# Antibody Fv variants against a VRR-NUC domain protein

A phenylalanine on a strand of the target marked the site, forming a hydrophobic patch with an isoleucine and a tyrosine amid many lysines and glutamates. The target was a VRR-NUC domain-containing protein from the Bacteroidota/Chlorobiota group, and the binder was an antibody Fv. All structures and outcomes here were predicted by computation, and none was measured in an assay.

Target sequence: MRESDIQRKILKYLESQGGYAVKVVVANRSGVPDILYCLDGEFWAFEVKSPKGKQSPLQAWNQEQIEKAGGKYFVICSIEEVKQILGEYAKRKGNLQPTPN

Starting design: VH: DVQLQESGPSLVKPSQTLSLTCSVTGDSITARRWSWIRKFPGNRLEYMGFVDFSGDTVYNPSLKSRISITRDTSKNQYYLDLNSVTTEDTATYYCANRQLEYWGQGTLVTVSA VL: DIVLTQSPATLSVTPGNSVSLSCRASQSVSVFLHWYQQKSHESPRLLIKYAAIRESGIPSRFSGSGSGTDFTLSINSVETEDFGMYFCQQDNQKPFTFGGGTKLEIK

Predicted starting complex, target first:
Amino acid sequence: MRESDIQRKILKYLESQGGYAVKVVVANRSGVPDILYCLDGEFWAFEVKSPKGKQSPLQAWNQEQIEKAGGKYFVICSIEEVKQILGEYAKRKGNLQPTPN
Amino acid sequence: DVQLQESGPSLVKPSQTLSLTCSVTGDSITARRWSWIRKFPGNRLEYMGFVDFSGDTVYNPSLKSRISITRDTSKNQYYLDLNSVTTEDTATYYCANRQLEYWGQGTLVTVSA
Amino acid sequence: DIVLTQSPATLSVTPGNSVSLSCRASQSVSVFLHWYQQKSHESPRLLIKYAAIRESGIPSRFSGSGSGTDFTLSINSVETEDFGMYFCQQDNQKPFTFGGGTKLEIK
């Protein structure tokens, strides 16, 4: 399965969790995360890597900038990991559901 | 594979500067953020701080006036300097990446007169 | 600073039995809670990241759960190599902090 197919499935899943998700196709800088996600007013970023993959210097720089600005950055290798993260997060959130807009 | 190894003195006198080196192999030191952690007698761990890709540092406020983390990219090494040590700084010191995925073996530093 | 309180401080268990270790944060750390194992004379080893994601190479008997302030590490059918110290660690807010640890020992 292509990485683009995995990312598409991740995007669909993230949107089902009540947030706003976009895949980065073009950006003004290199090494930006694959997926940006707004959840509960927070900036979340997902970088999709193979299980033994490592960040390039540009990816590491972007992670630092995001974290310095107050964002959250996840390095994940599968949609199952995204589901595990959001599944645990949603359990806490279940008592404080966001109001649909 | 990324490997880290601490080196430096095992005994430091009070009021002196504790200086340690972390040698990194299997990855360029500029590719990641790098941290120092220490473990006190009694199994208490403290995240001391890290140096990022650009050379900027983040320090635990409890150590801010005493700690310095620097790096030498030509040697693929980064360093801990802890000034004005006391016996309370006796600990096993670890180097690790910022996310604490890769750890050195640890080096015990005893601060004693 | 975010304080992580681990309980119990010591847990005695017979191999083959299952255990749960608790980590409670003084304020929310979202899912940014990670679990480490440290055996005698070894460096810490990452077990679980982001509350629930098992690190590559970690046996499936280890699992994690929780979000916000209340987190659990579960070990199903404890094996003799599992005895040692377990620490939780948060990196949601600087300074990053560790729990006080739980010692898992043979009964």

Binder residues are marked heavy or light, and numbering is sequential along each chain, not by an antibody scheme. In the starting model, the light chain covered target F74, I85 and Y89, while the heavy chain formed salt bridges with target K54, E64, E67 and K68. Each variant was made from the best design so far, called the incumbent, and compared with it.

Variant 1. Heavy R32Q/D56R changed a CDR-H1 arginine that grazed target K54 and a CDR-H2 aspartate that just reached target K68. The variant came out behind in the prediction, and the starting design remained the incumbent. No reliable pose emerged. An arginine near target K68 may have been repelled, but the effects of the two edits could not be separated.

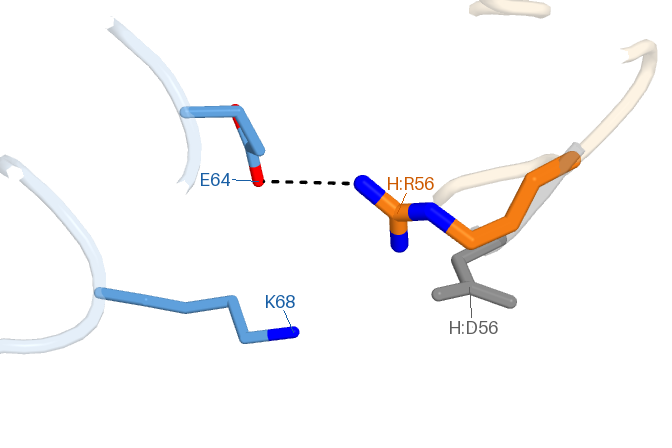
Heavy D56R is shown with target E64 and K68, with the old side chain in gray, the new one in orange and target residues in blue. Dashes in these pictures mark polar contacts in a single prediction; the discussion ignores those that don't recur across predictions.

Variant 2. Light F32V/N92D replaced a CDR-L1 ring that lay against target K72 and F74, and a CDR-L3 asparagine hydrogen-bonded to the same lysine. This was a better predicted binder and became the incumbent. Light D92 formed a salt bridge with target K72, which light V32 only brushed, and light V31 and S67 gained contacts with target E88. The new charge pair plausibly outweighed the lost ring packing, although the smaller valine may also have helped the chain settle.

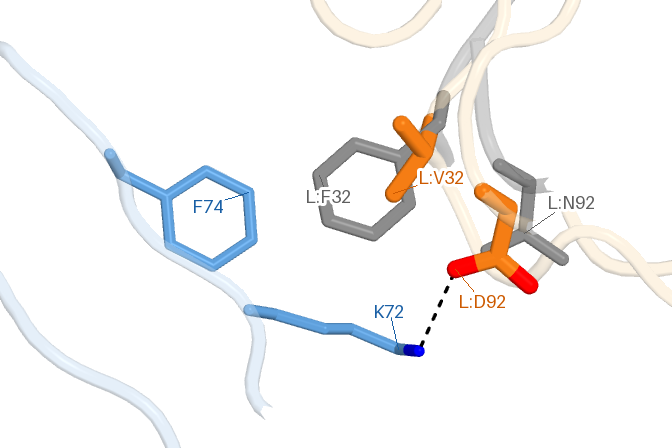
Light N92D and F32V are shown with target K72 and F74.

Variant 3. Heavy F50L/R98H was combined with light D92A. Heavy F50 in CDR-H2 had skimmed target E64, heavy R98 in CDR-H3 had formed a salt bridge with target E67, and light D92 had formed one with target K72. The calculation strongly disfavored the set, which was dropped. The binder could not be placed with confidence, perhaps because each chain had given up a charge pair.

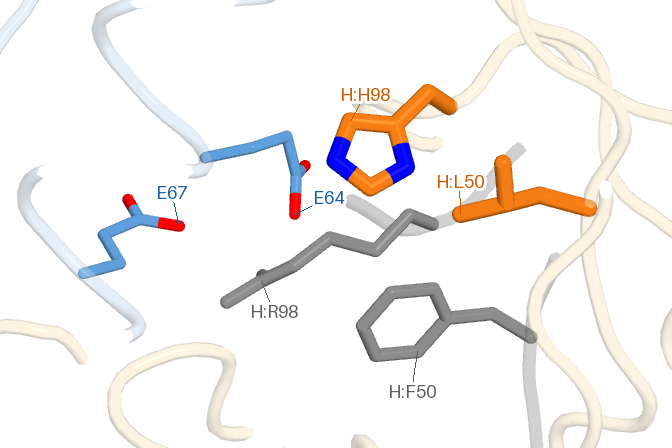
Heavy R98H and F50L appear beside target E64 and E67.

Variant 4. Heavy F53R and light S28N altered a CDR-H2 ring resting on target A60 and a CDR-L1 serine at the edge of target R92. The pair was computed to be unfavorable and was not kept. Heavy R53 lay against target W61 and made hydrogen bonds involving backbone atoms with target P57 and E64, while light N28 stayed peripheral. Heavy D52 gained a salt bridge with target K68, and light A52 lost its packing on target E88. These mostly added contacts did not explain the result.

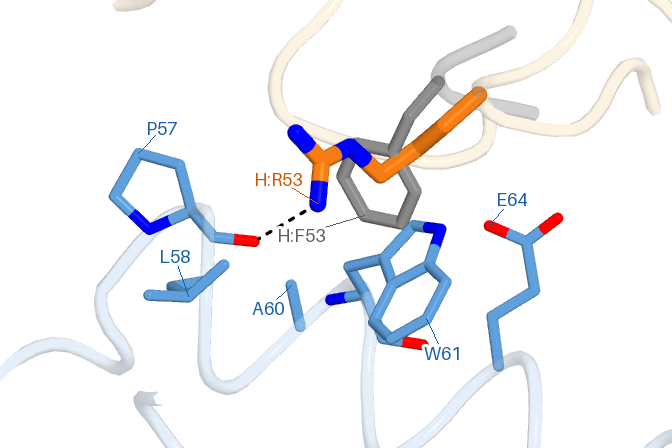
Heavy F53R is drawn with target P57, L58, A60, W61 and E64.

Variant 5. Light Y50T shortened the CDR-L2 tyrosine that sat against target F74. It came out far behind in the prediction, so the tyrosine stayed. This edit alone left the binder without a dependable pose, suggesting that threonine was too small to cover the hydrophobic patch.

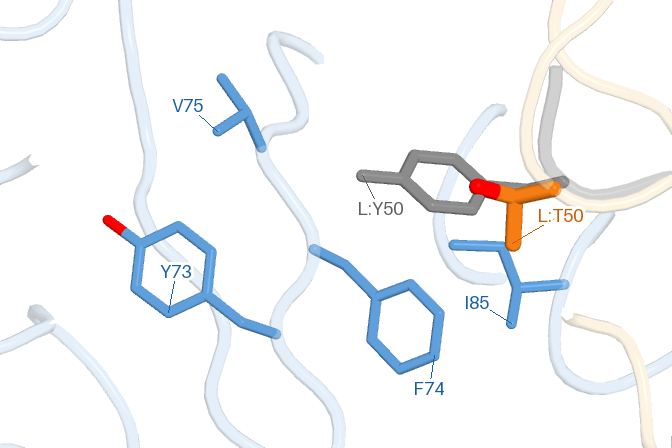
Light Y50T is shown with target Y73, F74, V75 and I85.

Variant 6. Heavy D52Y accompanied light V31I/D92Q. Heavy D52 in CDR-H2 had no steady contact in the incumbent, light V31 in CDR-L1 nestled against target F74, E88 and Y89, and light D92 paired with target K72. The result was a much poorer predicted binder and was set aside. With no trustworthy pose to inspect, the lost salt bridge and crowding by the larger side chains both remained possible causes.

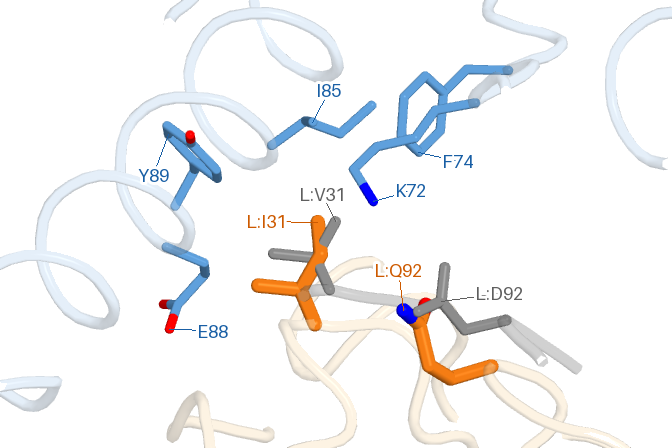
Light V31I and D92Q appear with target K72, F74, I85, E88 and Y89.

Variant 7. Heavy F50S and light K49A trimmed a ring that scarcely met target E64 and a framework lysine that scarcely met target V75. The edits were computed to be highly unfavorable, and the incumbent stood. No convincing pose was found. Such faint contacts did not account for the loss, though either side chain may have supported the binding loops or the pairing of the two chains.

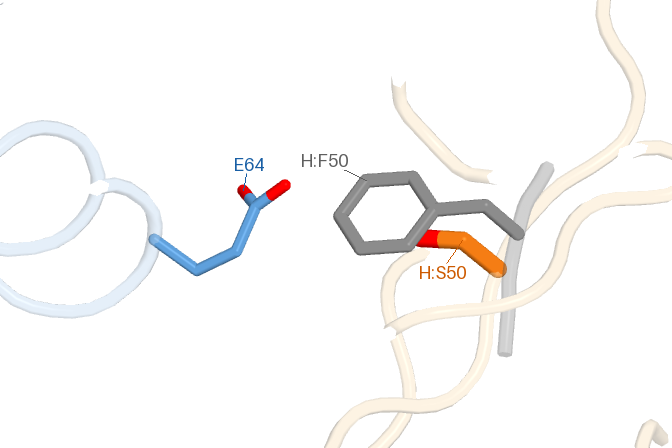
Heavy F50S is drawn beside target E64.

Variant 8. Heavy F50V/R98L came with light S28T. Heavy R98 had held the salt bridge to target E67, while heavy F50 and light S28 had made glancing contact with target E64 and R92, respectively. The variant fell far behind in the prediction and was discarded. Its placement was uncertain. Leucine cannot pair with a glutamate, which offered one explanation, but heavy F50 had again changed alongside the arginine.

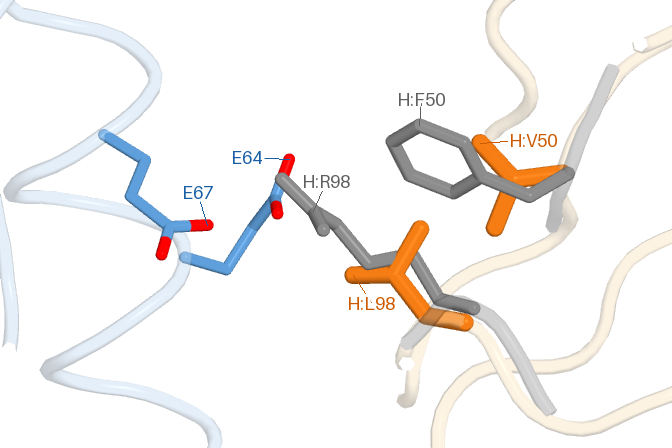
Heavy R98L and F50V are shown with target E64 and E67, with the variant laid onto the earlier design's pose.

Variant 9. Heavy R98H and light A52N/I53N changed the partner of target E67 and two CDR-L2 residues. Light A52 had leaned on target E88, and light I53 on target E81 and I85. The combination was heavily disfavored by the calculation and went no further. It yielded no reliable pose. Mostly neutral histidine probably weakened the charge pair, and the polar amides may have packed poorly against the target helix.

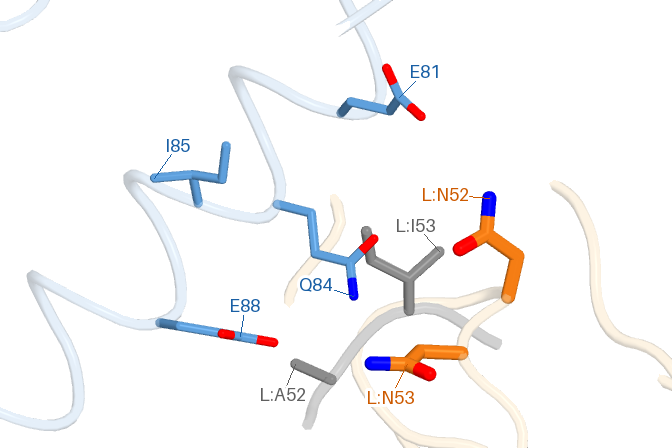
Light I53N and A52N appear with target E81, Q84, I85 and E88.

Variant 10. Light A52P put proline in place of the alanine touching target E88. The variant was a poorer predicted binder, and alanine was retained. The proline packed against target Q84 and E88, but heavy F53 lost contact with target A60. A more constrained CDR-L2 backbone may have shifted the seating of the whole Fv.

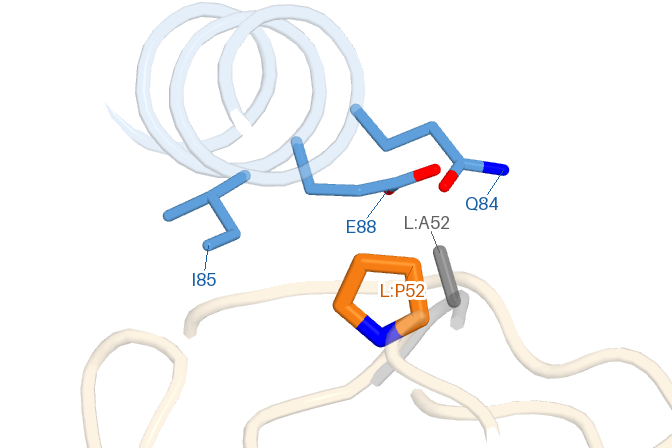
Light A52P is shown with target Q84, I85 and E88.

Variant 11. Light V31F/Y50F/D92S edited the valine against target F74, E88 and Y89, the tyrosine on target F74, and the aspartate paired with target K72. Together the edits were computed to be very unfavorable, and none was kept. The complex could not be modelled confidently. Extra bulk at light 31, the missing tyrosine hydroxyl and the lost charge could each have contributed.

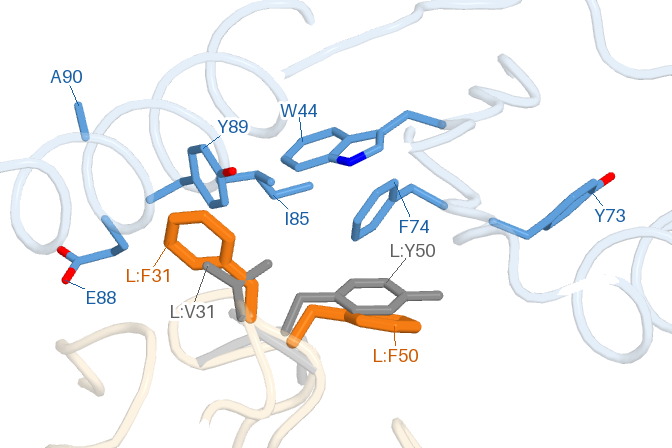
Light Y50F and V31F are shown with target W44, Y73, F74, I85, E88, Y89 and A90, with the variant laid onto the earlier design's pose.

Variant 12. Heavy I29V/A31D was joined by light I53V. In CDR-H1, heavy I29 had no lasting target contact and heavy A31 grazed target P57, while light I53 lay against target E81 and I85. The variant came out far ahead in the prediction and became the incumbent. Heavy D31 formed a salt bridge with target K54, although the like-charged heavy R32 also drew near that lysine. Heavy V29 still had no steady contact, and light V53 kept both packing partners. The added charge pair and a better fit for the smaller light residue were both plausible reasons.

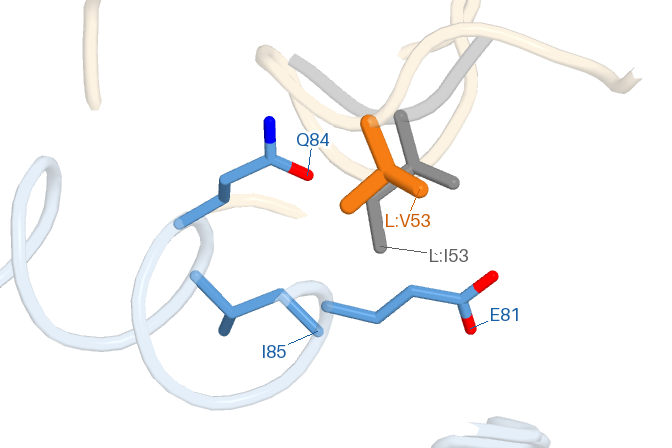
Light I53V is drawn with target E81, Q84 and I85.

Variant 13. Heavy F53I exchanged the ring, by then resting on target P57 and A60, for a branched aliphatic side chain. The calculation favored the edit, and it was carried forward. Heavy I53 packed against target A60 and W61 and made a backbone hydrogen bond to target E64. Elsewhere, the backbone of heavy G26 bonded to target K54, and light A52 met target Q84. A compact hydrophobic residue seemed to suit this helix face better than a ring.

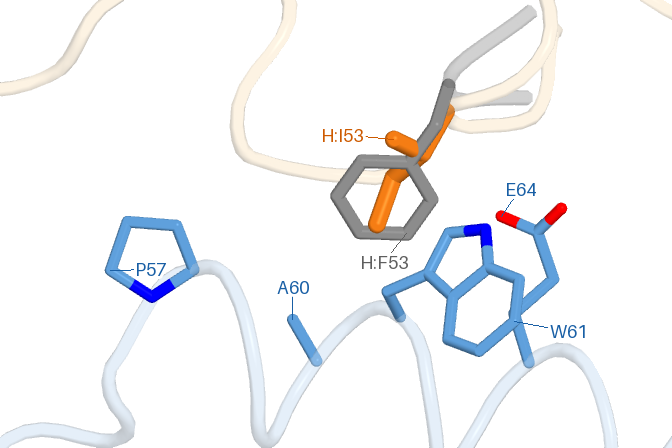
Heavy F53I is shown with target P57, A60, W61 and E64, with the old binder laid onto the new pose.

Variant 14. Heavy D31A/I53Y was combined with light K94R. In the incumbent, heavy D31 lay against target P57, heavy I53 contacted target A60, W61 and E64, and light K94 in CDR-L3 had no steady partner. This was a far poorer predicted binder and was not adopted. Heavy A31 only brushed target P57, heavy Y53 covered target P57, A60 and W61, and light R94 paired with target E64. Heavy R33 moved its salt bridge from target E67 to E64, and hydrogen bonds to target K54 and Q55 disappeared. Disturbing CDR-H1 may have cost more than the new contacts returned, though no single edit could be blamed.

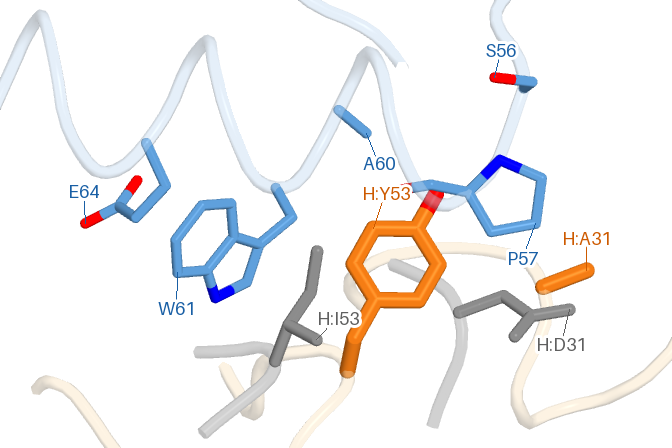
Heavy I53Y and D31A appear with target S56, P57, A60, W61 and E64.

Variant 15. Light Y50L replaced the tyrosine, which at this stage packed against target F74 and I85 and hydrogen-bonded to the backbone of target V75. The edit was strongly disfavored by the calculation, leaving the incumbent unchanged. Leucine kept both packing partners but lacked the hydrogen bond, and light V31 lost contact with target E88. Taken with the threonine result, this suggested that the position needed the tyrosine's ring, its hydroxyl or both.

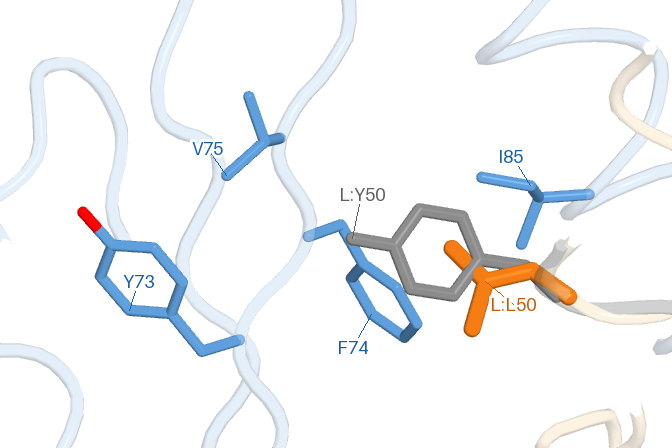
Light Y50L is shown with target Y73, F74, V75 and I85.

Variant 16. Light V53I restored the original isoleucine where valine touched target E81 and I85. The reversal came out far behind in the prediction, so valine stayed. Isoleucine reached the same residues, but light K49 and Y50 lost their hydrogen bonds to the backbone of target V75, and light A52 left target Q84. In this setting, one extra carbon probably held the loop away from the strand. The result supported a real contribution from light I53V in variant 12.

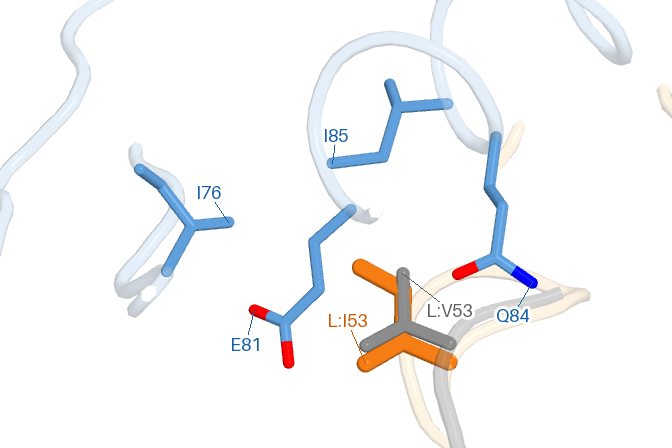
Light V53I is drawn with target I76, E81, Q84 and I85.

The best design overall was variant 13, a far better predicted binder than the start, with a confidently modelled interface. It carried heavy I29V/A31D/F53I and light F32V/I53V/N92D.

Final design: VH: DVQLQESGPSLVKPSQTLSLTCSVTGDSVTDRRWSWIRKFPGNRLEYMGFVDISGDTVYNPSLKSRISITRDTSKNQYYLDLNSVTTEDTATYYCANRQLEYWGQGTLVTVSA VL: DIVLTQSPATLSVTPGNSVSLSCRASQSVSVVLHWYQQKSHESPRLLIKYAAVRESGIPSRFSGSGSGTDFTLSINSVETEDFGMYFCQQDDQKPFTFGGGTKLEIK

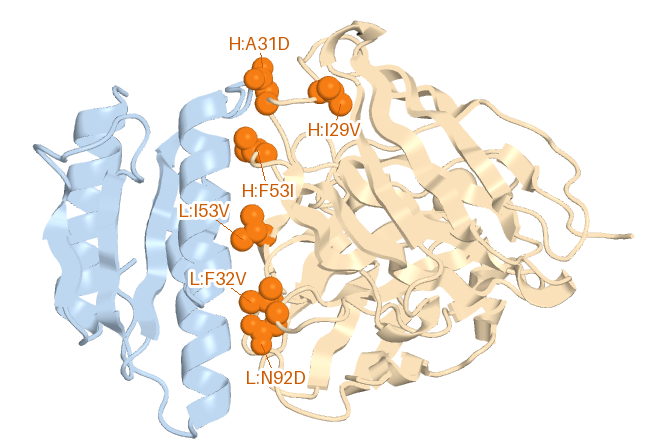
The whole final complex is shown with the target in pale blue, the binder in pale orange and the side chains that differ from the start as orange spheres.

For this target, the predictions favored close-fitting hydrophobic residues flanked by complementary charges. Single edits gave the clearest preferences: tyrosine at light 50 to cover target F74 and I85 and bond to the V75 backbone, valine at light 53 against target E81 and I85, alanine over proline at light 52, and isoleucine at heavy 53 against target A60 and W61. Combined edits gave less direct support for valines at light 31 and 32, phenylalanine at heavy 50, aspartate at light 92 facing target K72, arginine at heavy 98 facing target E67, and heavy-chain aspartates near target K54 and K68. The predictions disfavored replacing light Y50, enlarging light V53, and combinations that stripped away those charge partners. Variants with arginine or tyrosine at heavy 53 also fell behind despite gaining contacts, so added contacts alone were a poor guide to predicted binding.